Side-chain swaps in an antibody Fv against an Actinoplanes serine/threonine protein kinase

Target, an Actinoplanes serine/threonine protein kinase (possibly a single domain): MQQIEITHEGVSVTSRSDPLMSLFGTEMRPGVTDVVNLPWAEITRITLTRFDVPPGYPRSTSLEIDVAWGEYVTVHEDAEGFAAAVRELCRLSGRPITEDGPIWPAPDGS

Starting Fv, numbered sequentially along each chain: VH: EVQLQQSGAELVRPGALVKLSCKASGFTFTDYFMHWVKQRPEQGLEWIGRIDPYYGGAIYDPKFQGKASITADTSSNTAYLQLSSLTSEDTAVYYCARALGIFTKNTMAYWGQGTSVTVSS VL: DIQMTQSPASLSVSVGETVTITCRASENINKGLAWYQQKQGKSPQLLVYAASKLADGVPSRFSGSGSGTQYSLKINSLQSEDFGNYYCQHYYSRDSWTFGGGTKLEIK

Structure prediction before any mutation:
């Protein structure tokens, strides 16, 4: 499960997974919580990306956040706060909400 | 404990097809990119491609486009590398590797033991 | 594609010496670079990512540095377990990741 929050410093993304438990209550795999806080200065662009999925799949969109040191963060559309984050990013950049494509930063020369 | 268990060695004929497996345990399979890397005998490393198991989307180095097909099965926590139209140039050890973290996707921190593929007539 | 030029191709050195291995990228990779170690008959292991960050469990005698197109891995006070092959790898682009040609580190 993912969460995304837009803050005045940048973008915060959290990913959580629960422990996997056996039928006898033994922990087979530990739970994990990872948090990344991306300051605006480290983000080079944010893009809505549509993936081709088999017919009948309910979700096919992600936010892809490119960072300056060659990594990128993918936030799936079922993440908590996804719709709010898209709206806020578009508000901050002055871009319209689209089905895919760049949503932050503001367009050059606009 | 993060573990990647690869399938056993393959001896195959030219023109054949082989499908290698990489079974993951100790982490949430859909949260991490899985990479495939080729190493020919006494040579360096070549990145083949990677898959995002959440979406099933794979990308490939141009040298492997049309040669390699990367898939993932989230019900069995297994990534696959399929190699087609095998030639002697495909004789190598093939590694699967998991990304370092959920947000450090492009570095390969946890490696399988490798699968040796030998293409001989 | 971004080309990676790794040097030297091999080194013959003694335990206790300090070693520097370099990688040059054909264009700015902005610290999107990792270093890997591969011992004979073993899988590669991550040493450094983001040019300078040590992976968990890697001894502090290893250090990475660099920016732009020039990057280095330094091994201080070399130990017997450090002999093997070393590879750099850029990951700055989304769809083209290239390893350097490797450096074989041998005991003198």
């Amino acid at each position: 499960m993912q969460q995304i929050e837009i803050t005045h410093e940048g973008v915060s993304v959290t990913s959580r997974s629960d422990p996997l438990m056996s039928l006898f209550g033994t922990e087979m795999r530990p739970g994990v919580t990872d948090v990344v806080n991306l300051p605006w200065a480290e983000i080079t662009r944010i893009t809505l990306t549509r993936f081709d999925v088999p017919p009948g799949y309910p979700r096919s969109t992600s936010l892809e956040i490119d960072v300056a040191w060659g990594e990128y963060v993918t936030v799936h559309e079922d993440a908590e706060g996804f719709a709010a984050a898209v709206r806020e990013l578009c508000r901050l950049s002055g871009r319209p909400i689209t089905e895919d494509g760049p949503i932050w930063p503001a367009p050059d020369g606009s | 404990e993060v573990q990647l268990q690869q399938s056993g060695a393959e001896l195959v004929r030219p023109g054949a097809l082989v499908k290698l497996s990489c079974k993951a345990s100790g982490f949430t399979f859909t949260d991490y990119f899985m990479h495939w890397v080729k190493q020919r005998p006494e040579q360096g490393l070549e990145w083949i491609g990677r898959i995002d198991p959440y979406y099933g989307g794979a990308i490939y180095d141009p040298k492997f486009q049309g040669k390699a097909s990367i898939t993932a099965d989230t019900s069995s926590n297994t990534a696959y590398l399929q190699l087609s139209s095998l030639t002697s140039e495909d004789t190598a050890v093939y590694y699967c590797a998991r990304a370092l973290g959920i947000f450090t996707k492009n570095t390969m921190a946890y490696w399988g033991q490798g699968t040796s593929v030998t293409v001989s007539s | 594609d971004i080309q990676m030029t790794q040097s030297p191709a091999s080194l013959s050195v003694s335990v206790g010496e300090t070693v520097t291995i370099t990688c040059r990228a054909s264009e700015n990779i902005n610290k999107g670079l990792a270093w890997y170690q591969q011992k004979q008959g073993k899988s590669p292991q991550l040493l450094v990512y983001a040019a300078s960050k040590l992976a968990d469990g890697v001894p502090s005698r290893f250090s990475g540095s660099g920016s732009g197109t020039q990057y280095s891995l330094k091994i201080n006070s070399l130990q017997s377990e450090d002999f093997g092959n070393y590879y750099c790898q850029h990951y700055y682009s989304r769809d083209s990741w290239t390893f350097g040609g490797g450096t074989k580190l041998e005991i003198k």

All structures and outcomes described here are computed predictions, unverified by measurement.

1. Modeling suggests that, with heavy tyrosine 54 swapped to histidine and heavy lysine 105 to methionine, the binder loses affinity relative to the starting Fv, which serves as the first reference. The swaps lie in CDR-H2 and CDR-H3, respectively. Neither Fv is placed reliably on the target, so contacts cannot explain the loss.

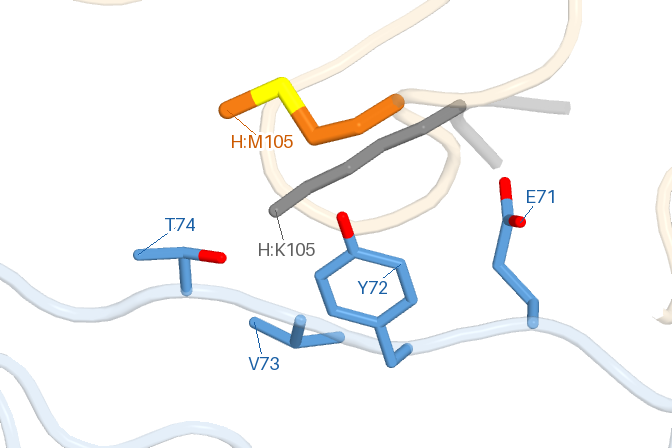
Heavy lysine 105 to methionine near target Glu71, Tyr72 and Thr74, with the old side chain gray, the new one orange and target residues blue. In every panel, a dashed line is a polar contact in that particular model; a bond that most other predictions lack is treated as absent in the text.

2. After the swap of heavy threonine 28 to serine, the binder is expected to match the reference in affinity. This CDR-H1 change keeps a hydroxyl and removes a methyl group. The binding mode stays uncertain, and the swap is not kept.

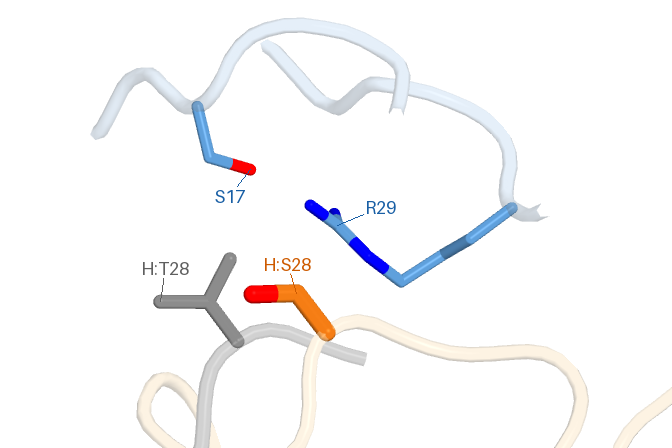
Heavy threonine 28 to serine, with target Ser17 and Arg29.

3. Swapping heavy tyrosine 55 to phenylalanine and heavy lysine 105 to isoleucine likely makes the Fv a looser binder than the reference. CDR-H2 loses a hydroxyl and CDR-H3 a positive charge, but without a dependable model of the complex, neither can be singled out.

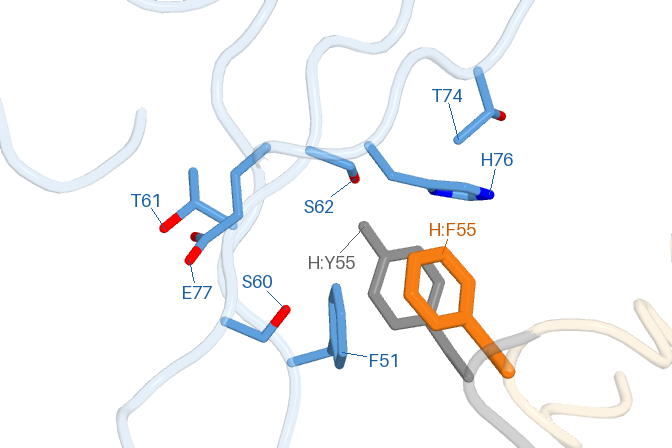
Heavy tyrosine 55 to phenylalanine, with target Phe51, Thr61, His76 and Glu77.

4. Predicted binding after swapping heavy tyrosine 55 to threonine and light tyrosine 92 to phenylalanine is about unchanged. The swaps remove a ring from CDR-H2 and a hydroxyl from CDR-L3. The Fv still has no settled position, and the reference stands.

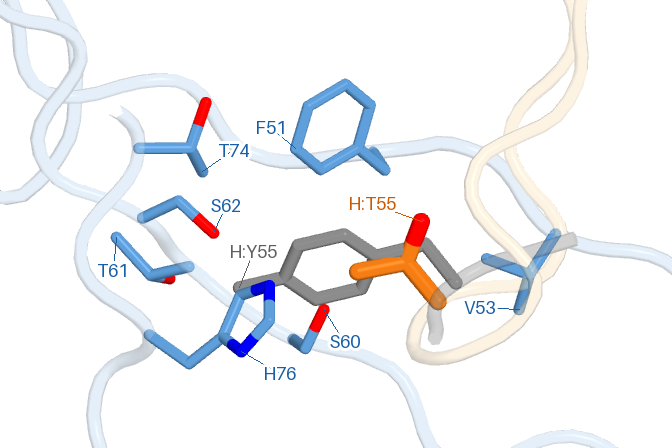
Heavy tyrosine 55 to threonine, with target Phe51, Ser62 and His76.

5. The design assessed here carries heavy tyrosine 54 to arginine and heavy asparagine 106 to histidine, and its modeled binding is on par with that of the reference. A charge in CDR-H2 and a ring in CDR-H3 leave the interface unresolved, and neither is retained.

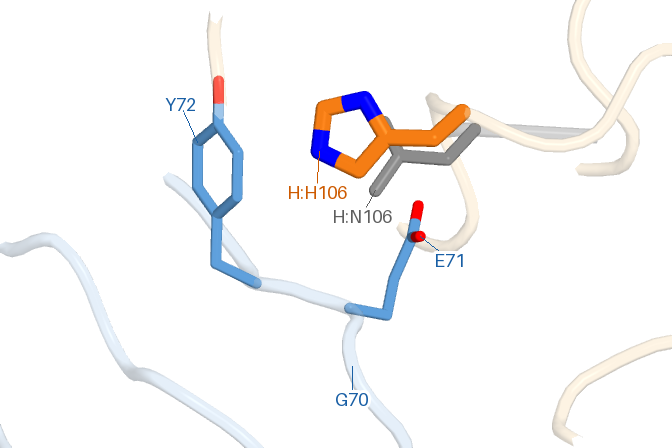
Heavy asparagine 106 to histidine, with target Gly70, Glu71 and Tyr72.

6. This design combines heavy-chain swaps of tyrosine 54 to leucine, tyrosine 55 to leucine, threonine 104 to lysine and asparagine 106 to arginine; predicted binding is diminished. CDR-H2 gives up aromatic rings while CDR-H3 gains positive charge. The placement is too uncertain to suggest a cause.

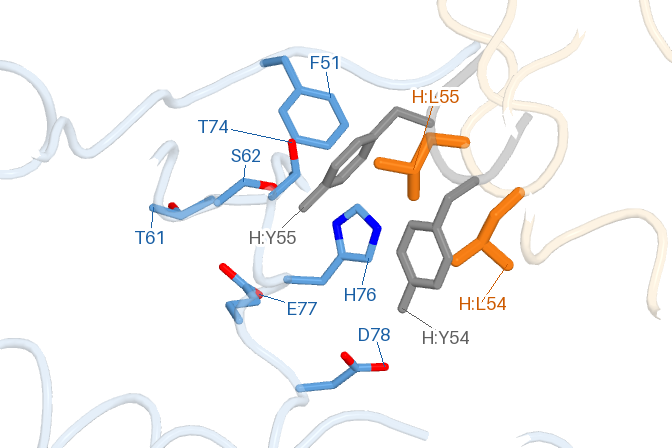
Heavy tyrosines 54 and 55 to leucine, with target Phe51, His76 and Asp78.

7. Modeling suggests that, upon swapping heavy tyrosine 55 to leucine alone, the binder roughly retains its affinity. The tyrosine apparently offers little over leucine while the Fv lacks a defined binding mode. The reference is unchanged.

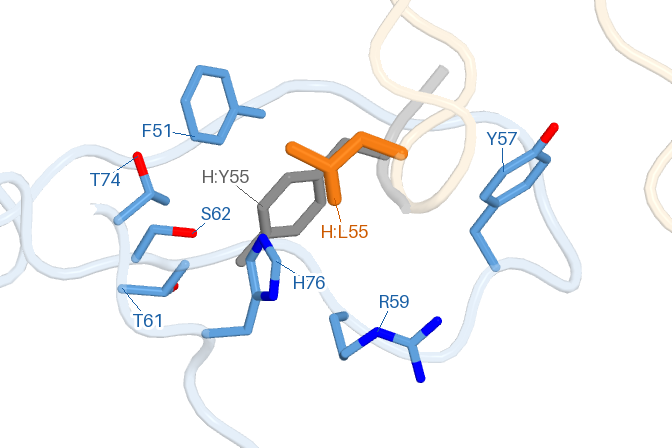
Heavy tyrosine 55 to leucine, with target Phe51, Tyr57 and His76.

8. After swapping heavy phenylalanine 33 to tyrosine and light tyrosine 92 to valine, the binder is expected to show parity with the reference. CDR-H1 gains a hydroxyl and CDR-L3 loses a ring, with no trustworthy contacts before or after. Both swaps are dropped.

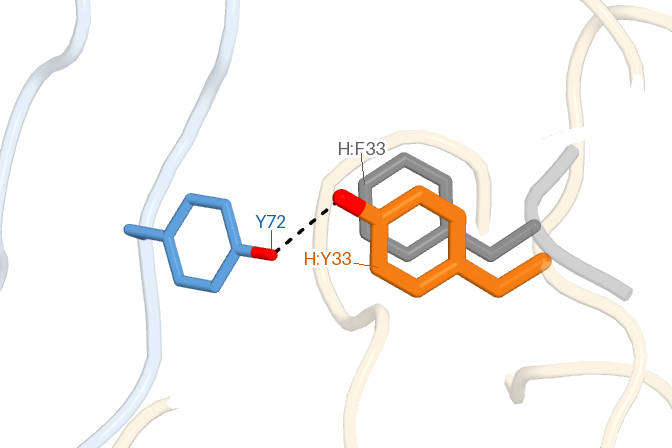
Heavy phenylalanine 33 to tyrosine, with target Tyr72.

9. Swapping heavy phenylalanine 103 to glutamate and light tyrosine 91 to glycine likely makes the binder neither tighter nor looser. CDR-H3 and CDR-L3 each lose an aromatic side chain, but the complex remains too poorly defined to interpret. The starting Fv is still the reference.

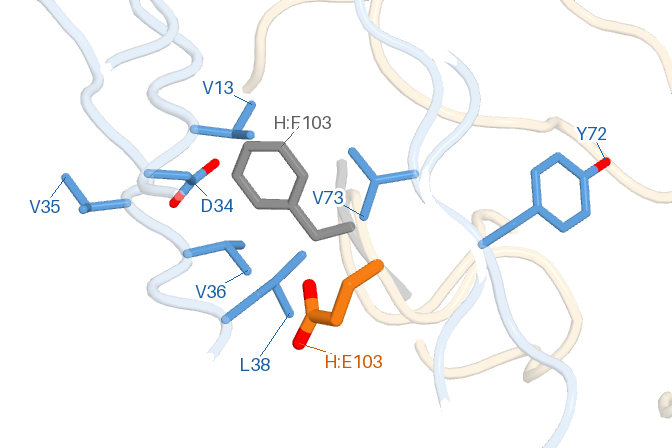
Heavy phenylalanine 103 to glutamate, with target Val13, Asp34, Val36 and Val73.

10. Predicted binding after swapping heavy glycine 26 to leucine and light tyrosine 91 to lysine is improved. The Fv can now be placed on the target. Heavy Leu26 in CDR-H1 grazes target Met28, Arg29 and Pro30, while light Lys91 in CDR-L3 just reaches target Gly70. Such marginal contacts do not explain the gain or show which swap supplies it. This design becomes the reference.

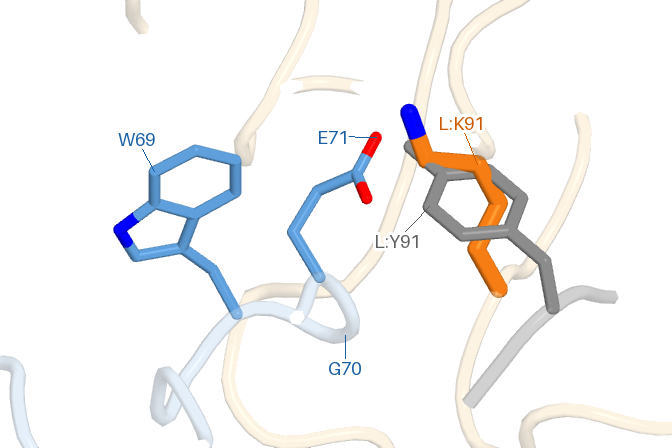
Light tyrosine 91 to lysine, with target Trp69, Gly70 and Glu71.

11. The design assessed here carries heavy threonine 107 to histidine, and its modeled binding is far stronger than that of the reference. In CDR-H3, heavy Thr107 hydrogen-bonds to target Glu71 through its backbone and side chain. Histidine keeps these bonds and also rests against target Trp69 and Glu71. Its polar ring plausibly suits this site by adding contact surface without giving up hydrogen bonding. Elsewhere, heavy Tyr54 meets target Tyr57, the heavy Phe103 backbone bonds to target Asp34, and heavy Asn106 bonds to the backbone of target Gly70. The swap is carried forward.

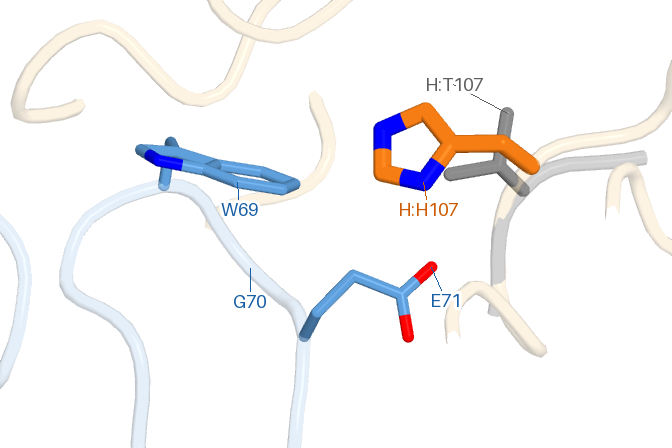
Heavy threonine 107 to histidine, with target Trp69, Gly70 and Glu71.

12. This design combines heavy glycine 57 to threonine with light asparagine 30 to tyrosine; predicted binding is diminished. Heavy position 57 in CDR-H2 makes no lasting target contact with either residue, and light position 30 in CDR-L1 only skims target Ala68 and Trp69 before and after. The contacts leave the loss unexplained, and design 11 remains the reference.

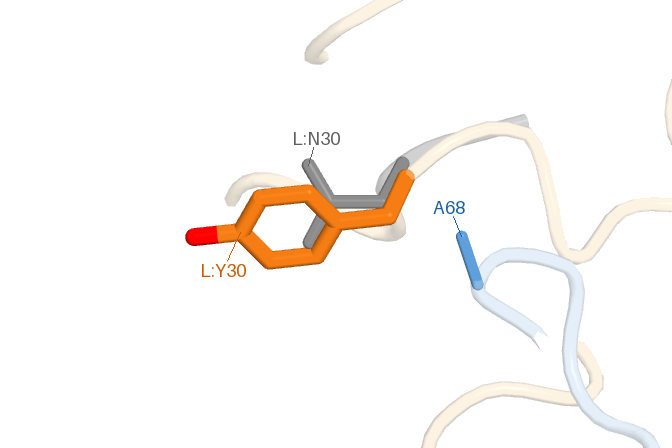
Light asparagine 30 to tyrosine, with target Ala68.

13. Modeling suggests that, upon swapping heavy threonine 28 to valine and heavy isoleucine 102 to proline, the binder gains affinity. At heavy position 28, packing against target Arg29 replaces a hydrogen bond to it. Heavy Pro102 in CDR-H3 keeps the contact with target Ser15 and lies against target Asp34, to which the isoleucine backbone was hydrogen-bonded. Heavy Tyr55 trades target Pro54 for Phe51, and heavy Phe103 reaches target Gln2 but loses its backbone bond to target Asp34. Closer packing or a loop stiffened by proline may outweigh the lost bonds, though neither swap is isolated. Both enter the reference.

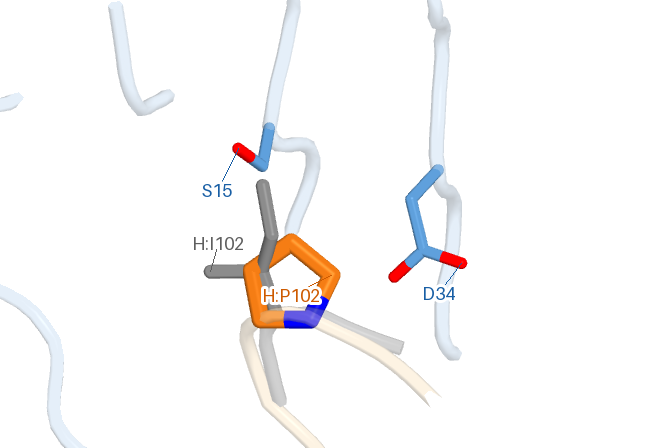
Heavy isoleucine 102 to proline, with target Ser15 and Asp34.

14. After swapping heavy lysine 105 to glycine and light asparagine 30 to aspartate, the binder is expected to show a large loss in affinity. Heavy Lys105 lies along target Tyr72 and hydrogen-bonds to target Thr74 and, through its backbone, to target Glu71. Glycine offers only a backbone bond to target Tyr72, while light position 30 stays at the edge of target Ala68 and Trp69. The Fv shifts: heavy Leu26 and Asp31 engage target Arg29 and Ser17, respectively, but heavy Pro102 loses its packing with target Asp34, and heavy Phe103 with target Val13 and Thr14. Removing the lysine may unseat CDR-H3, although the aspartate could contribute. Neither swap is kept.

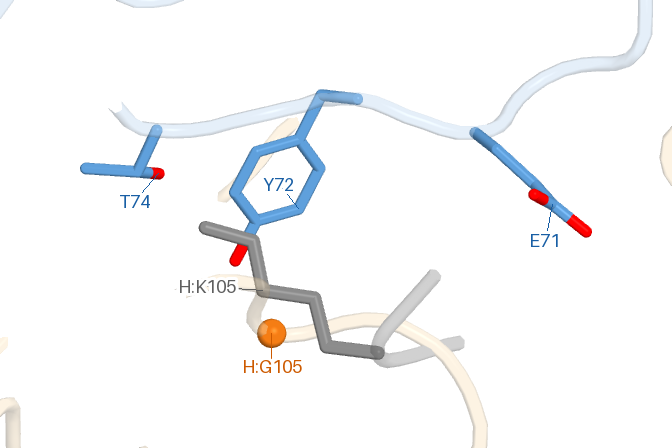
Heavy lysine 105 to glycine, with target Glu71, Tyr72 and Thr74.

15. Swapping heavy leucine 26 to phenylalanine likely makes the Fv a looser binder than the reference. Both residues merely brush target Met28, Arg29 and Pro30, so the ring gains no contact and the cause of the loss is unclear. Leucine stays.

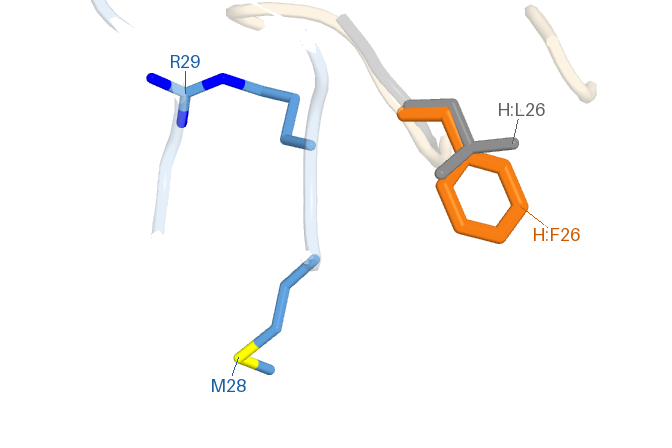
Heavy leucine 26 to phenylalanine, with target Met28 and Arg29.

16. Predicted binding after swapping heavy glycine 57 to threonine, light asparagine 30 to tyrosine, light tyrosine 92 to lysine and light tryptophan 97 to leucine is improved. Heavy Thr57 sits against target Phe51, where glycine made no lasting contact, and light Tyr30 turns a glancing contact with target Trp69 into packing. Light positions 92 and 97 in CDR-L3 have no stable target contact before or after. The heavy Leu26 backbone bonds to target Arg29, and heavy Tyr54 meets target His76 and bonds to the backbone of target Asp78. Heavy Phe103 loses target Gln2, and heavy Lys105 loses target Glu71 and Tyr72. Because the first two swaps are unfavorable together in design 12, the CDR-L3 swaps or those inherited from design 13 may help indirectly by reshaping the loops. All four are carried forward.

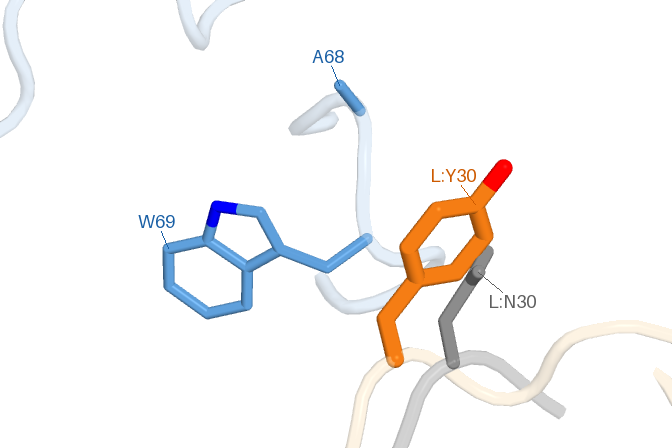
Light asparagine 30 to tyrosine, with target Ala68 and Trp69 and the old binder overlaid on the new pose.

17. The design assessed here carries heavy tyrosine 55 to leucine and heavy proline 102 to tyrosine, and its modeled binding is far weaker than that of the reference. Heavy Tyr55 nestles among target Phe51, Val53, Arg59 to Ser62 and His76, hydrogen-bonding to the backbones of target Thr61 and Glu77. Leucine retains only the packing with target Phe51, Val53 and His76. Heavy Tyr102 keeps target Ser15, touches and bonds to target Gln2, and exchanges packing with target Asp34 for a backbone bond. Heavy Phe103 gains target Val35, but heavy Leu26 loses its bond to target Arg29, and heavy Tyr54 loses packing and a bond at target Asp78. The leucine swap, neutral in design 7, may become costly once the tyrosine has a defined pocket, though replacing the proline could also be responsible. Both swaps are discarded.

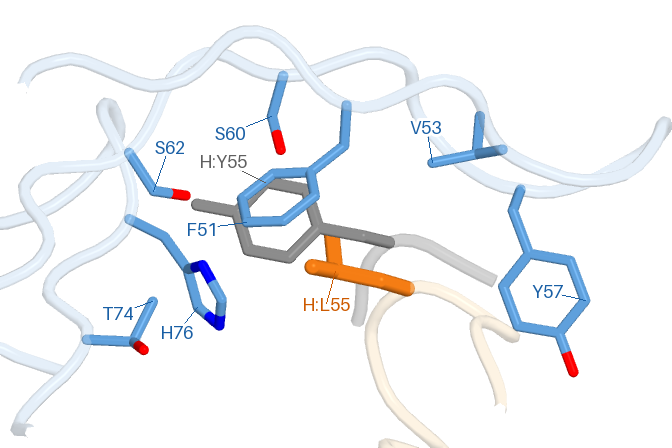
Heavy tyrosine 55 to leucine, with target Phe51, Val53, Ser62 and His76.

Design 16 is the best overall, with a confidently modeled interface and predicted binding far stronger than at the start. It carries heavy Leu26, Val28, Thr57, Pro102 and His107, and light Tyr30, Lys91, Lys92 and Leu97.

Final Fv: VH: EVQLQQSGAELVRPGALVKLSCKASLFVFTDYFMHWVKQRPEQGLEWIGRIDPYYGTAIYDPKFQGKASITADTSSNTAYLQLSSLTSEDTAVYYCARALGPFTKNHMAYWGQGTSVTVSS VL: DIQMTQSPASLSVSVGETVTITCRASENIYKGLAWYQQKQGKSPQLLVYAASKLADGVPSRFSGSGSGTQYSLKINSLQSEDFGNYYCQHKKSRDSLTFGGGTKLEIK

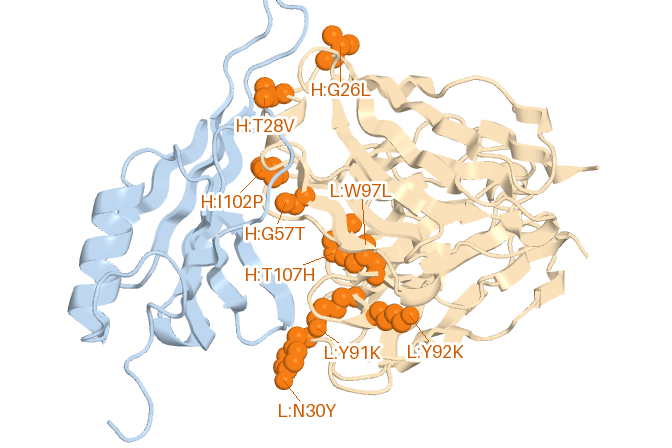
The final complex, with the target pale blue, the binder pale orange and side chains that differ from the start as orange spheres.

The predictions favor an interface carried by CDR-H2 and CDR-H3. Hydrogen-bonding aromatics suit heavy 54 and 55, around target His76. A hydrophobic ring at heavy 103 covers target Val13, Val36 and Val73, beside a compact proline at heavy 102, and polar side chains at heavy 105 and 106 bond to target Thr74 and Glu71. Histidine at heavy 107 gives the only gain traceable to a single swap, although it is not among the final model's main contacts. On the light chain, Tyr30 and Lys91 meet target Trp69 and Gly70, Asp95 bonds to target Tyr72, and the positive Arg94 forms salt bridges with target Glu64 and Asp66, despite nearby target Arg45.

The predictions disfavor phenylalanine at heavy 26 and the joint replacement of heavy Tyr55 and Pro102 with leucine and tyrosine. They also disfavor designs with methionine, isoleucine or glycine in place of heavy Lys105, although that position is never changed alone.